A protein surface that mixes arginines with glycines, prolines and aromatic rings poses an awkward chemical problem. Charged groups and exposed backbone need partners to replace the water they lose, while the nonpolar patches between them need a close fit. The target here, a lysozyme from Pseudomonadota, offered such a surface to a 123-residue nanobody. All structures and outcomes came from computational prediction, and no binding was tested in the laboratory.

Target sequence: MLPEKLLQLARRFEGLSLVPYICPAGVPTIGYGHTGRDVPAMGRIDRETAEAFLYIDMARAFVGAGKASPVLWTDEMKHAAIADFCFNLGVGRYRTSTLRRKGVDKGNWPRAAKELRRWVWGGGRRLPGLVRRREAEVALLLGNPAGGDSRSGGRQDG

Starting nanobody: QVQLQESGGGLVQAGGSLRLSCTASGRTFSRYSMGWFRQAPGKDREFVAAISWNGVTTDNAGSVKGRFTISRDNAKNTVYLQMNSLKPEDTAVYYCAAAYGRFYYSVEMWDYWGQGTQVTVSS

Here is the predicted structure of the unmutated complex.
């Protein structure tokens, strides 16, 4: 069963599109950022279908993050933060990143937060939407509650 | 930076029509999906309509389906909202927004916003 905070984060930042569209890279997309061969060429999906796609996509990202960084299985909120990163930007990018090597795999959560904040670029621009999403991931990663207070640096066991 | 300026708002009687325009300045308008949102007094900003960056895909909120049509003219860096059969409940400040690549229903994923234009529909 996936963490509710992961699903809430994904719904918040992907939003819901009940119709397909094609991004500039030529990828058909629908629902809460769902891509793949099951995206219809036209028409609409219902909300229940969008939620099912979200759960499956987030489950893949959650498992992919955990396989790449086994330490994440010991802290569900840090795992959720990295899973959202993997869903948004791809597990492949996570695997080869300094976020993984120098932050997450070392249990260095302040460094992981710093690394997350770097992933905010698209089309040669810093995108405000990505900045907001990375900060929400950082809040989960560091255990920050609503209200903005930071806890002490990263911990391996949460 | 993308700067957005809405125009075309005003006072109209119920059943009437208005056309809103939003002109973008800055680079690469053709890489941005465009949308319209609205905010009535005391309410949250809500999705009205969106059009994909390449113009192929549109969607409208259920409350305006069949009455509002979004379109874009990339040569003029402009997106339009044609509003027909207006109702008093359509009264709001209407905001144009731009999102790089794809459009979203979530306000938080839209990168740039206009200042808003008032639409008032009298009974």
């Amino acid at each position: 069963m996936l963490p509710e905070k992961l699903l809430q984060l994904a719904r918040r930042f992907e939003g819901l599109s009940l119709v397909p569209y094609i991004c500039p890279a030529g990828v058909p997309t629908i629902g809460y950022g769902h891509t793949g061969r099951d995206v219809p060429a036209m028409g609409r999906i219902d909300r229940e279908t969008a939620e099912a796609f979200l759960y499956i996509d987030m489950a893949r990202a959650f498992v992919g993050a955990g396989k790449a960084s086994p330490v994440l299985w010991t802290d569900e909120m840090k795992h959720a933060a990295i899973a959202d990163f993997c869903f948004n930007l791809g597990v492949g990018r996570y695997r080869t990143s300094t976020l993984r090597r120098k932050g997450v795999d070392k249990g260095n959560w302040p460094r992981a937060a710093k690394e997350l904040r770097r992933w905010v670029w698209g089309g040669g621009r810093r995108l405000p939407g990505l900045v907001r999403r990375r900060e929400a991931e950082v809040a989960l990663l560091l255990g920050n509650p609503a209200g903005g207070d930071s806890r002490s640096g990263g911990r391996q066991d949460g | 930076q993308v700067q957005l300026q809405e125009s075309g708002g005003g006072l109209v009687q119920a059943g009437g029509s208005l056309r809103l325009s939003c002109t973008a300045s800055g680079r690469t308008f053709s890489r941005y999906s465009m949308g319209w949102f609205r905010q009535a007094p005391g309410k949250d900003r809500e999705f009205v309509a969106a059009i994909s960056w390449n113009g192929v895909t549109t969607d409208n909120a259920g409350s305006v389906k069949g009455r509002f049509t979004i379109s874009r003219d990339n040569a003029k860096n402009t997106v339009y909202l044609q509003m027909n059969s207006l109702k008093p409940e359509d009264t709001a400040v209407y905001y144009c927004a731009a999102a790089y690549g794809r459009f979203y229903y979530s306000v938080e994923m839209w990168d740039y916003w206009g200042q808003g234009t008032q639409v008032t529909v009298s009974s």

Residues are numbered sequentially along each chain, without an antibody numbering scheme. Every edit was in the nanobody, and each variant was made from, and compared with, the best design so far.

The first variant combined G101Y and E108R in CDR3 and was predicted to be damaging. It added a large ring and reversed a charge, but neither it nor the starting design had a reliable pose, so no contacts could explain the difference. The starting design was kept.

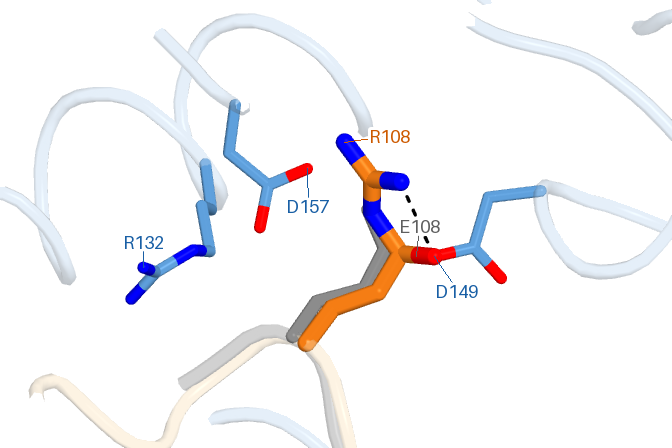
Close-up of E108R with target residues R132, D149 and D157, the old binder laid onto the new pose; in the close-ups, the old side chain is gray, the new one orange and the target's residues blue. Here and below, any dashes link polar atoms that lie close in one sampled model; the discussion ignores those that don't recur across predictions.

D59V, in CDR2, was predicted to be strongly advantageous. The complex now had a well-defined pose, in which V59 lay against the target's Y21. A small hydrocarbon side chain probably suited that ring better than a carboxylate, which is costly to strip of water. This became the best design so far.

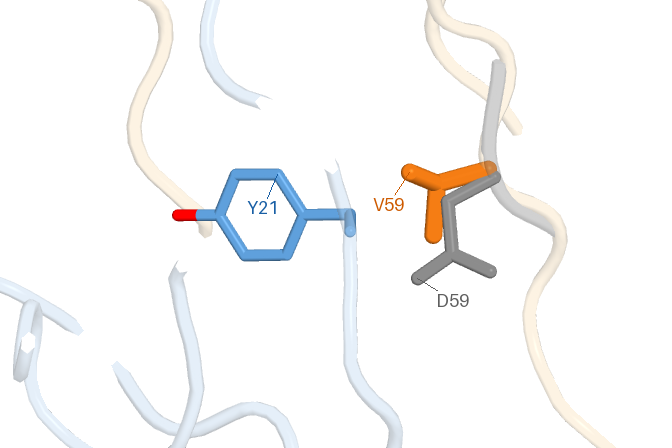
Close-up of D59V with the target's Y21, the old binder laid onto the new pose.

Y105L with D111A, both in CDR3, was predicted to be damaging. Y105 had touched the target's G15, L16, S17 and Y21, with a hydrogen bond to S17 and a backbone-to-backbone bond with E14. Leucine lost both bonds and the L16 contact. D111 had rested on the target's L127 and P128 and bonded to the backbone of G129, whereas alanine kept only P128. Elsewhere, the binder's Y100 gained contact with target R125, and M109 lost target R133. Either edit could have been responsible.

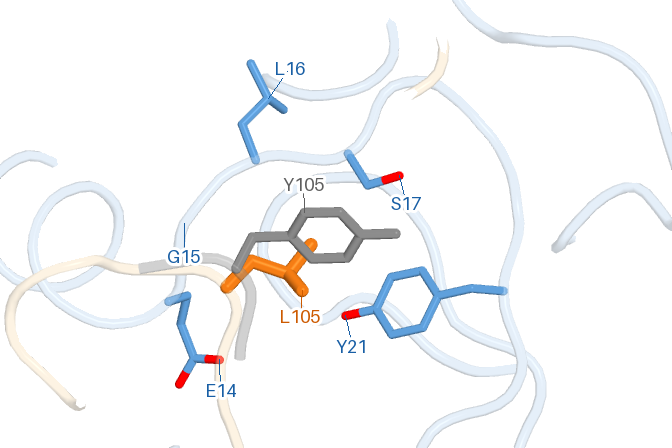
Close-up of Y105L with target residues E14, G15, L16, S17 and Y21.

The CDR3 pair Y100W and Y104I was also predicted to be damaging. Tryptophan kept Y100's packing on the target's G122, G123 and L127 and reached R125, but lost a hydrogen bond to the G123 backbone. Isoleucine still touched target E14 but could not reproduce Y104's bond to target N88. The binder's Y105 also lost its backbone bond with E14. Extra packing and a new salt bridge from E108 to target R132 apparently did not offset these losses.

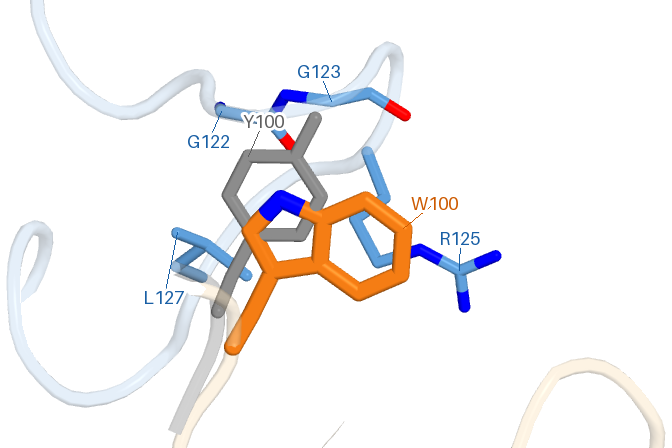
Close-up of Y100W with target residues G122, G123, R125 and L127.

Combining Y104F with M109N in CDR3 was predicted to be severely damaging, and left no dependable pose. Phenylalanine lacked the hydroxyl that had bonded to the target's N88. Asparagine put a short polar group where methionine had lain against the target's F13, G129 and R133. Both were plausible causes.

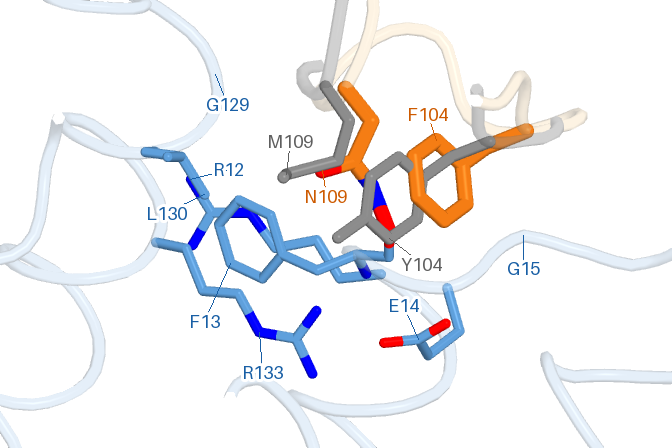
Close-up of M109N and Y104F with target residues R12, F13, E14, G15, G129, L130 and R133.

For S33R in CDR1 together with S106T in CDR3, the prediction was again heavily damaging, with the binder no longer placed reliably. S33 had only grazed the target's P24, while S106 had bonded to the backbone of target R12 and packed against F13. Either a long, charged arginine or threonine's extra methyl group might have crowded the interface.

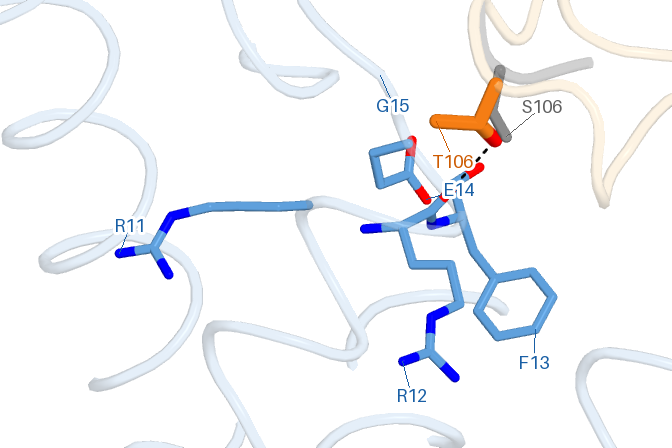
Close-up of S106T with target residues R11, R12, F13, E14 and G15.

E108Q and M109L, neighbours in CDR3, were together predicted to be very damaging, and the pose became uncertain. E108 had packed on the target's R12 and F13, formed a salt bridge with R12 and bonded through its own backbone to R132. Glutamine removed the charge, while leucine put a branched side chain where methionine had met F13, G129 and R133. This variant could not separate the two effects.

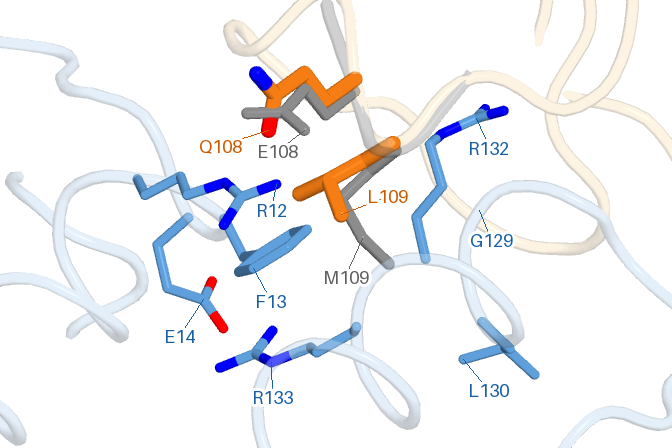
Close-up of E108Q and M109L with target residues R12, F13, E14, G129, L130, R132 and R133, the variant laid onto the earlier design's pose.

Y104F paired with S106G was predicted to be severely damaging as well, with no trustworthy pose. Each edit removed a hydroxyl from a CDR3 residue that had bonded to the target, Y104 to N88 and S106 to the R12 backbone. Glycine could also have loosened the loop. Those bonds may have helped hold CDR3 in place, though neither edit was tested alone.

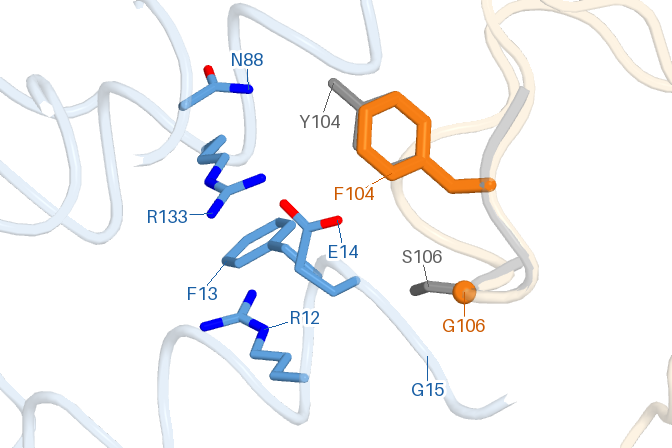
Close-up of Y104F and S106G with target residues R12, F13, E14, G15, N88 and R133.

Y105T with E108L, both in CDR3, was predicted to be highly advantageous. Threonine gave up tyrosine's broad contacts, from the target's E14 through S17 and Y21, and instead bonded to the backbone of L16. Leucine lost the salt bridge to target R12 but kept the packing on R12 and F13 and the backbone bond to R132. The charge at 108 was thus dispensable in this combination, perhaps because leucine suited the phenyl ring and the hydrocarbon stem of the arginine. The credit could not be divided, and both edits were carried forward.

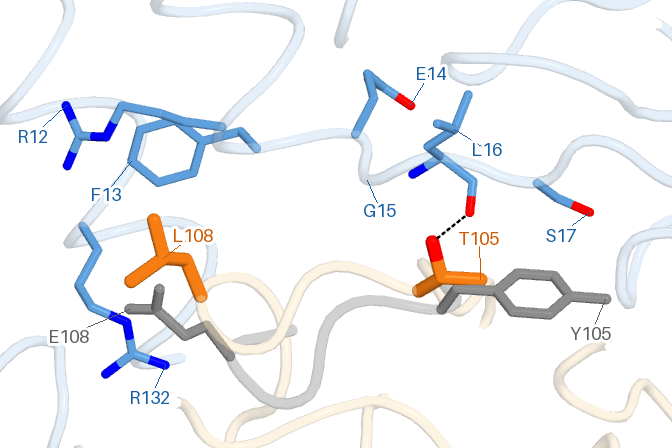
Close-up of E108L and Y105T with target residues R12, F13, E14, G15, L16, S17 and R132.

A variant carrying G101A and Y112G in CDR3 was predicted to be damaging. Alanine, like glycine, only brushed the target's P24. Y112 had lightly touched the target's R125, R126 and P128, and glycine made no lasting contact. Such small contact changes explained little, although moving a glycine could have altered the loop's preferred shape.

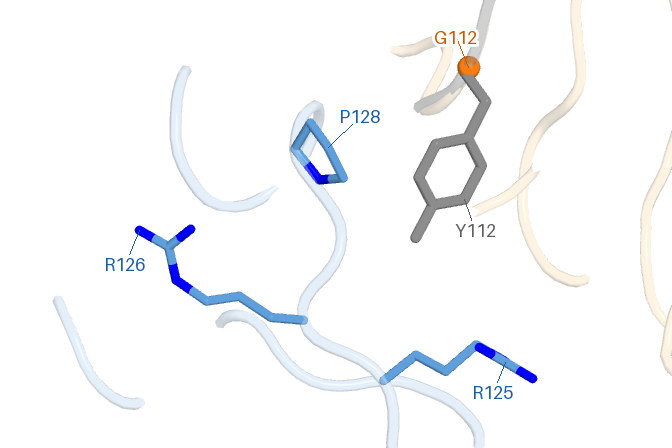
Close-up of Y112G with target residues R125, R126 and P128.

R27S in CDR1 and D111N in CDR3 were jointly predicted to be strongly damaging. Serine removed a positive charge near the target's R125, which should have eased repulsion, and the binder's R102 gained a bond to the backbone of target G33. Asparagine still packed on the target's L127 and P128 but lost the bond to the G129 backbone. That loss was the likelier cause, as a carboxylate accepts a hydrogen bond from backbone NH more strongly than an amide does, but R27S could not be excluded.

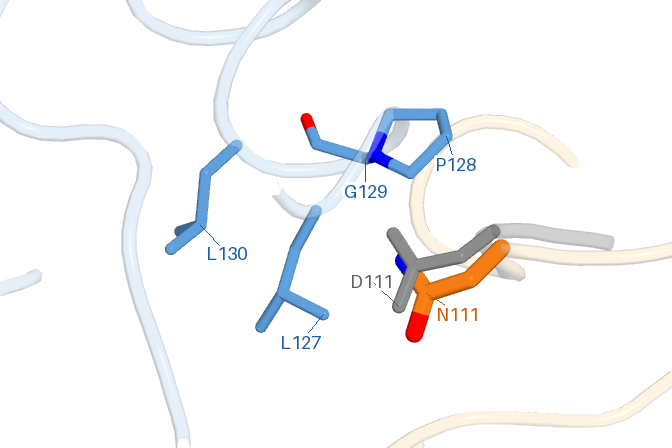
Close-up of D111N with target residues L127, P128, G129 and L130.

On its own, the CDR3 edit M109L was predicted to be severely damaging, and no reliable pose remained. Leucine is similarly hydrophobic, so the space among the target's F13, G129 and R133 seemed to need methionine's long, flexible, unbranched shape. That reading also fitted the earlier variants with leucine or asparagine here, and meant that E108Q need not have been at fault.

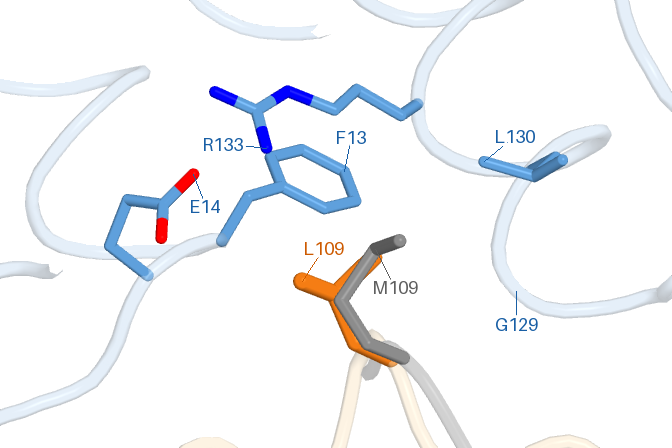
Close-up of M109L with target residues F13, E14, G129, L130 and R133.

S33M in CDR1 with W53P in CDR2 was predicted to be advantageous. Both original residues had only skimmed the target's P24. Methionine now packed against it, while proline made no steady target contact. The binder's T57 shifted from target I22 to P24, and its Y32 gained a hydrogen bond to target R125. Better nonpolar cover of P24 was a plausible explanation, though the edits were not separated. This became the best design so far.

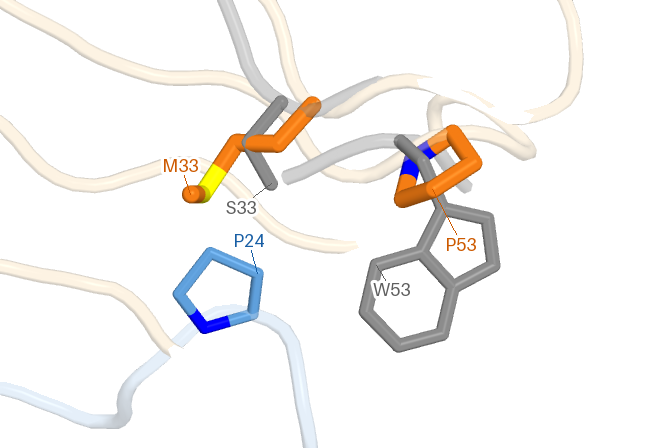
Close-up of S33M and W53P with the target's P24.

The single CDR3 edit D111Y was predicted to be very damaging, leaving the pose unresolved. A bulky ring replaced the small carboxylate that had sat against the target's L127 and P128 and bonded to the G129 backbone. Since alanine and asparagine had also lost that bond, the position appeared to favor a compact, strong acceptor.

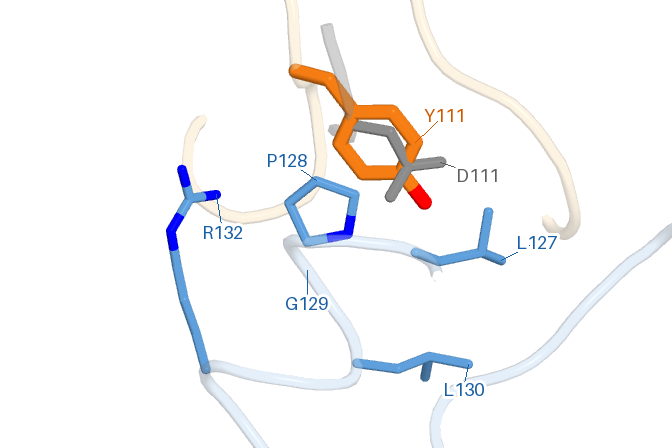
Close-up of D111Y with target residues L127, P128, G129, L130 and R132.

Y32W, in CDR1, was predicted to be tolerated, with essentially no change. Tryptophan exchanged tyrosine's hydrogen bond to the target's R125 for packing on R125 and L127, and the two seemed about equally useful. Y32 was retained.

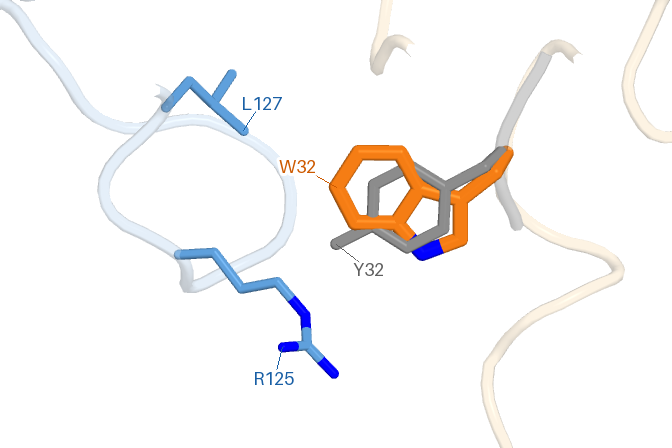
Close-up of Y32W with target residues R125 and L127.

In CDR3, F103V was predicted to be damaging. Valine touched the same target residues, Y21 and P24, but presumably covered them less fully than a phenyl ring. The effect also spread, as the binder's T57 slid from P24 back to I22 and Y112 lost its packing on target P128.

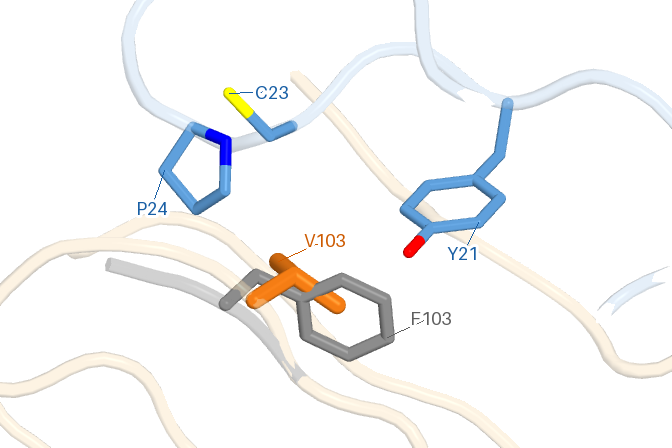
Close-up of F103V with target residues Y21, C23 and P24.

Together, the CDR3 edits Y104R and Y112F were predicted to be damaging. Arginine formed a salt bridge with the target's E14, but lost the bond to N88 and came close to the like-charged R133. Phenylalanine kept target P128 and added R125. The binder's T105 lost a backbone bond with E14, present in the best design so far, and S106 lost its packing there. New contacts from T57 to target I22 and from R102 to the target's G33 backbone did not make up the difference. The disturbance around E14 pointed to Y104R, without isolating it.

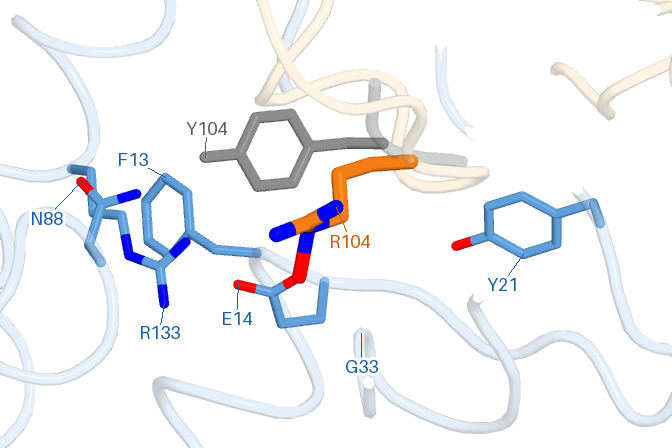
Close-up of Y104R with target residues F13, E14, Y21, G33, N88 and R133.

The best design overall carried S33M, W53P, D59V, Y105T and E108L. It was predicted to be far better than the start and had a confidently modelled interface.

Final nanobody: QVQLQESGGGLVQAGGSLRLSCTASGRTFSRYMMGWFRQAPGKDREFVAAISPNGVTTVNAGSVKGRFTISRDNAKNTVYLQMNSLKPEDTAVYYCAAAYGRFYTSVLMWDYWGQGTQVTVSS

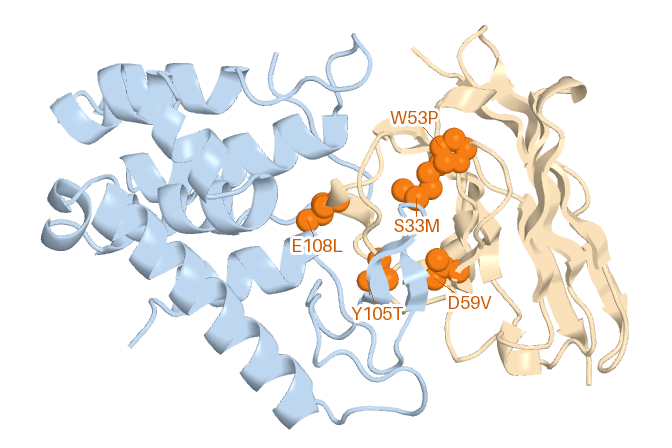
The whole final complex, with the target pale blue, the binder pale orange and the side chains that differ from the start as orange spheres.

The predictions favored nonpolar cover for the target's Y21 and P24, supplied by a small hydrophobic V59, an aromatic F103 and, less certainly, M33. Around the target's F13 they favored the unbranched M109, with L108 beside it. Polar groups were preferred where they met specific partners: binder D111 at the target's G129 backbone and, on evidence from paired edits only, Y104 at N88, T105 at the L16 backbone and S106 at the R12 backbone. The binder's Y100 and Y112 lay along the target's G122 to P128 stretch, where position 32 accepted either tyrosine or tryptophan.

The clearest things to avoid were branching at binder position 109, bulk in place of the aspartate at 111, a smaller side chain at 103 and a return to aspartate at 59. Variants that replaced Y104 or S106 also consistently fared worse. Despite the target's many arginines, the predictions favored close packing and well-placed hydrogen bonds over added salt bridges.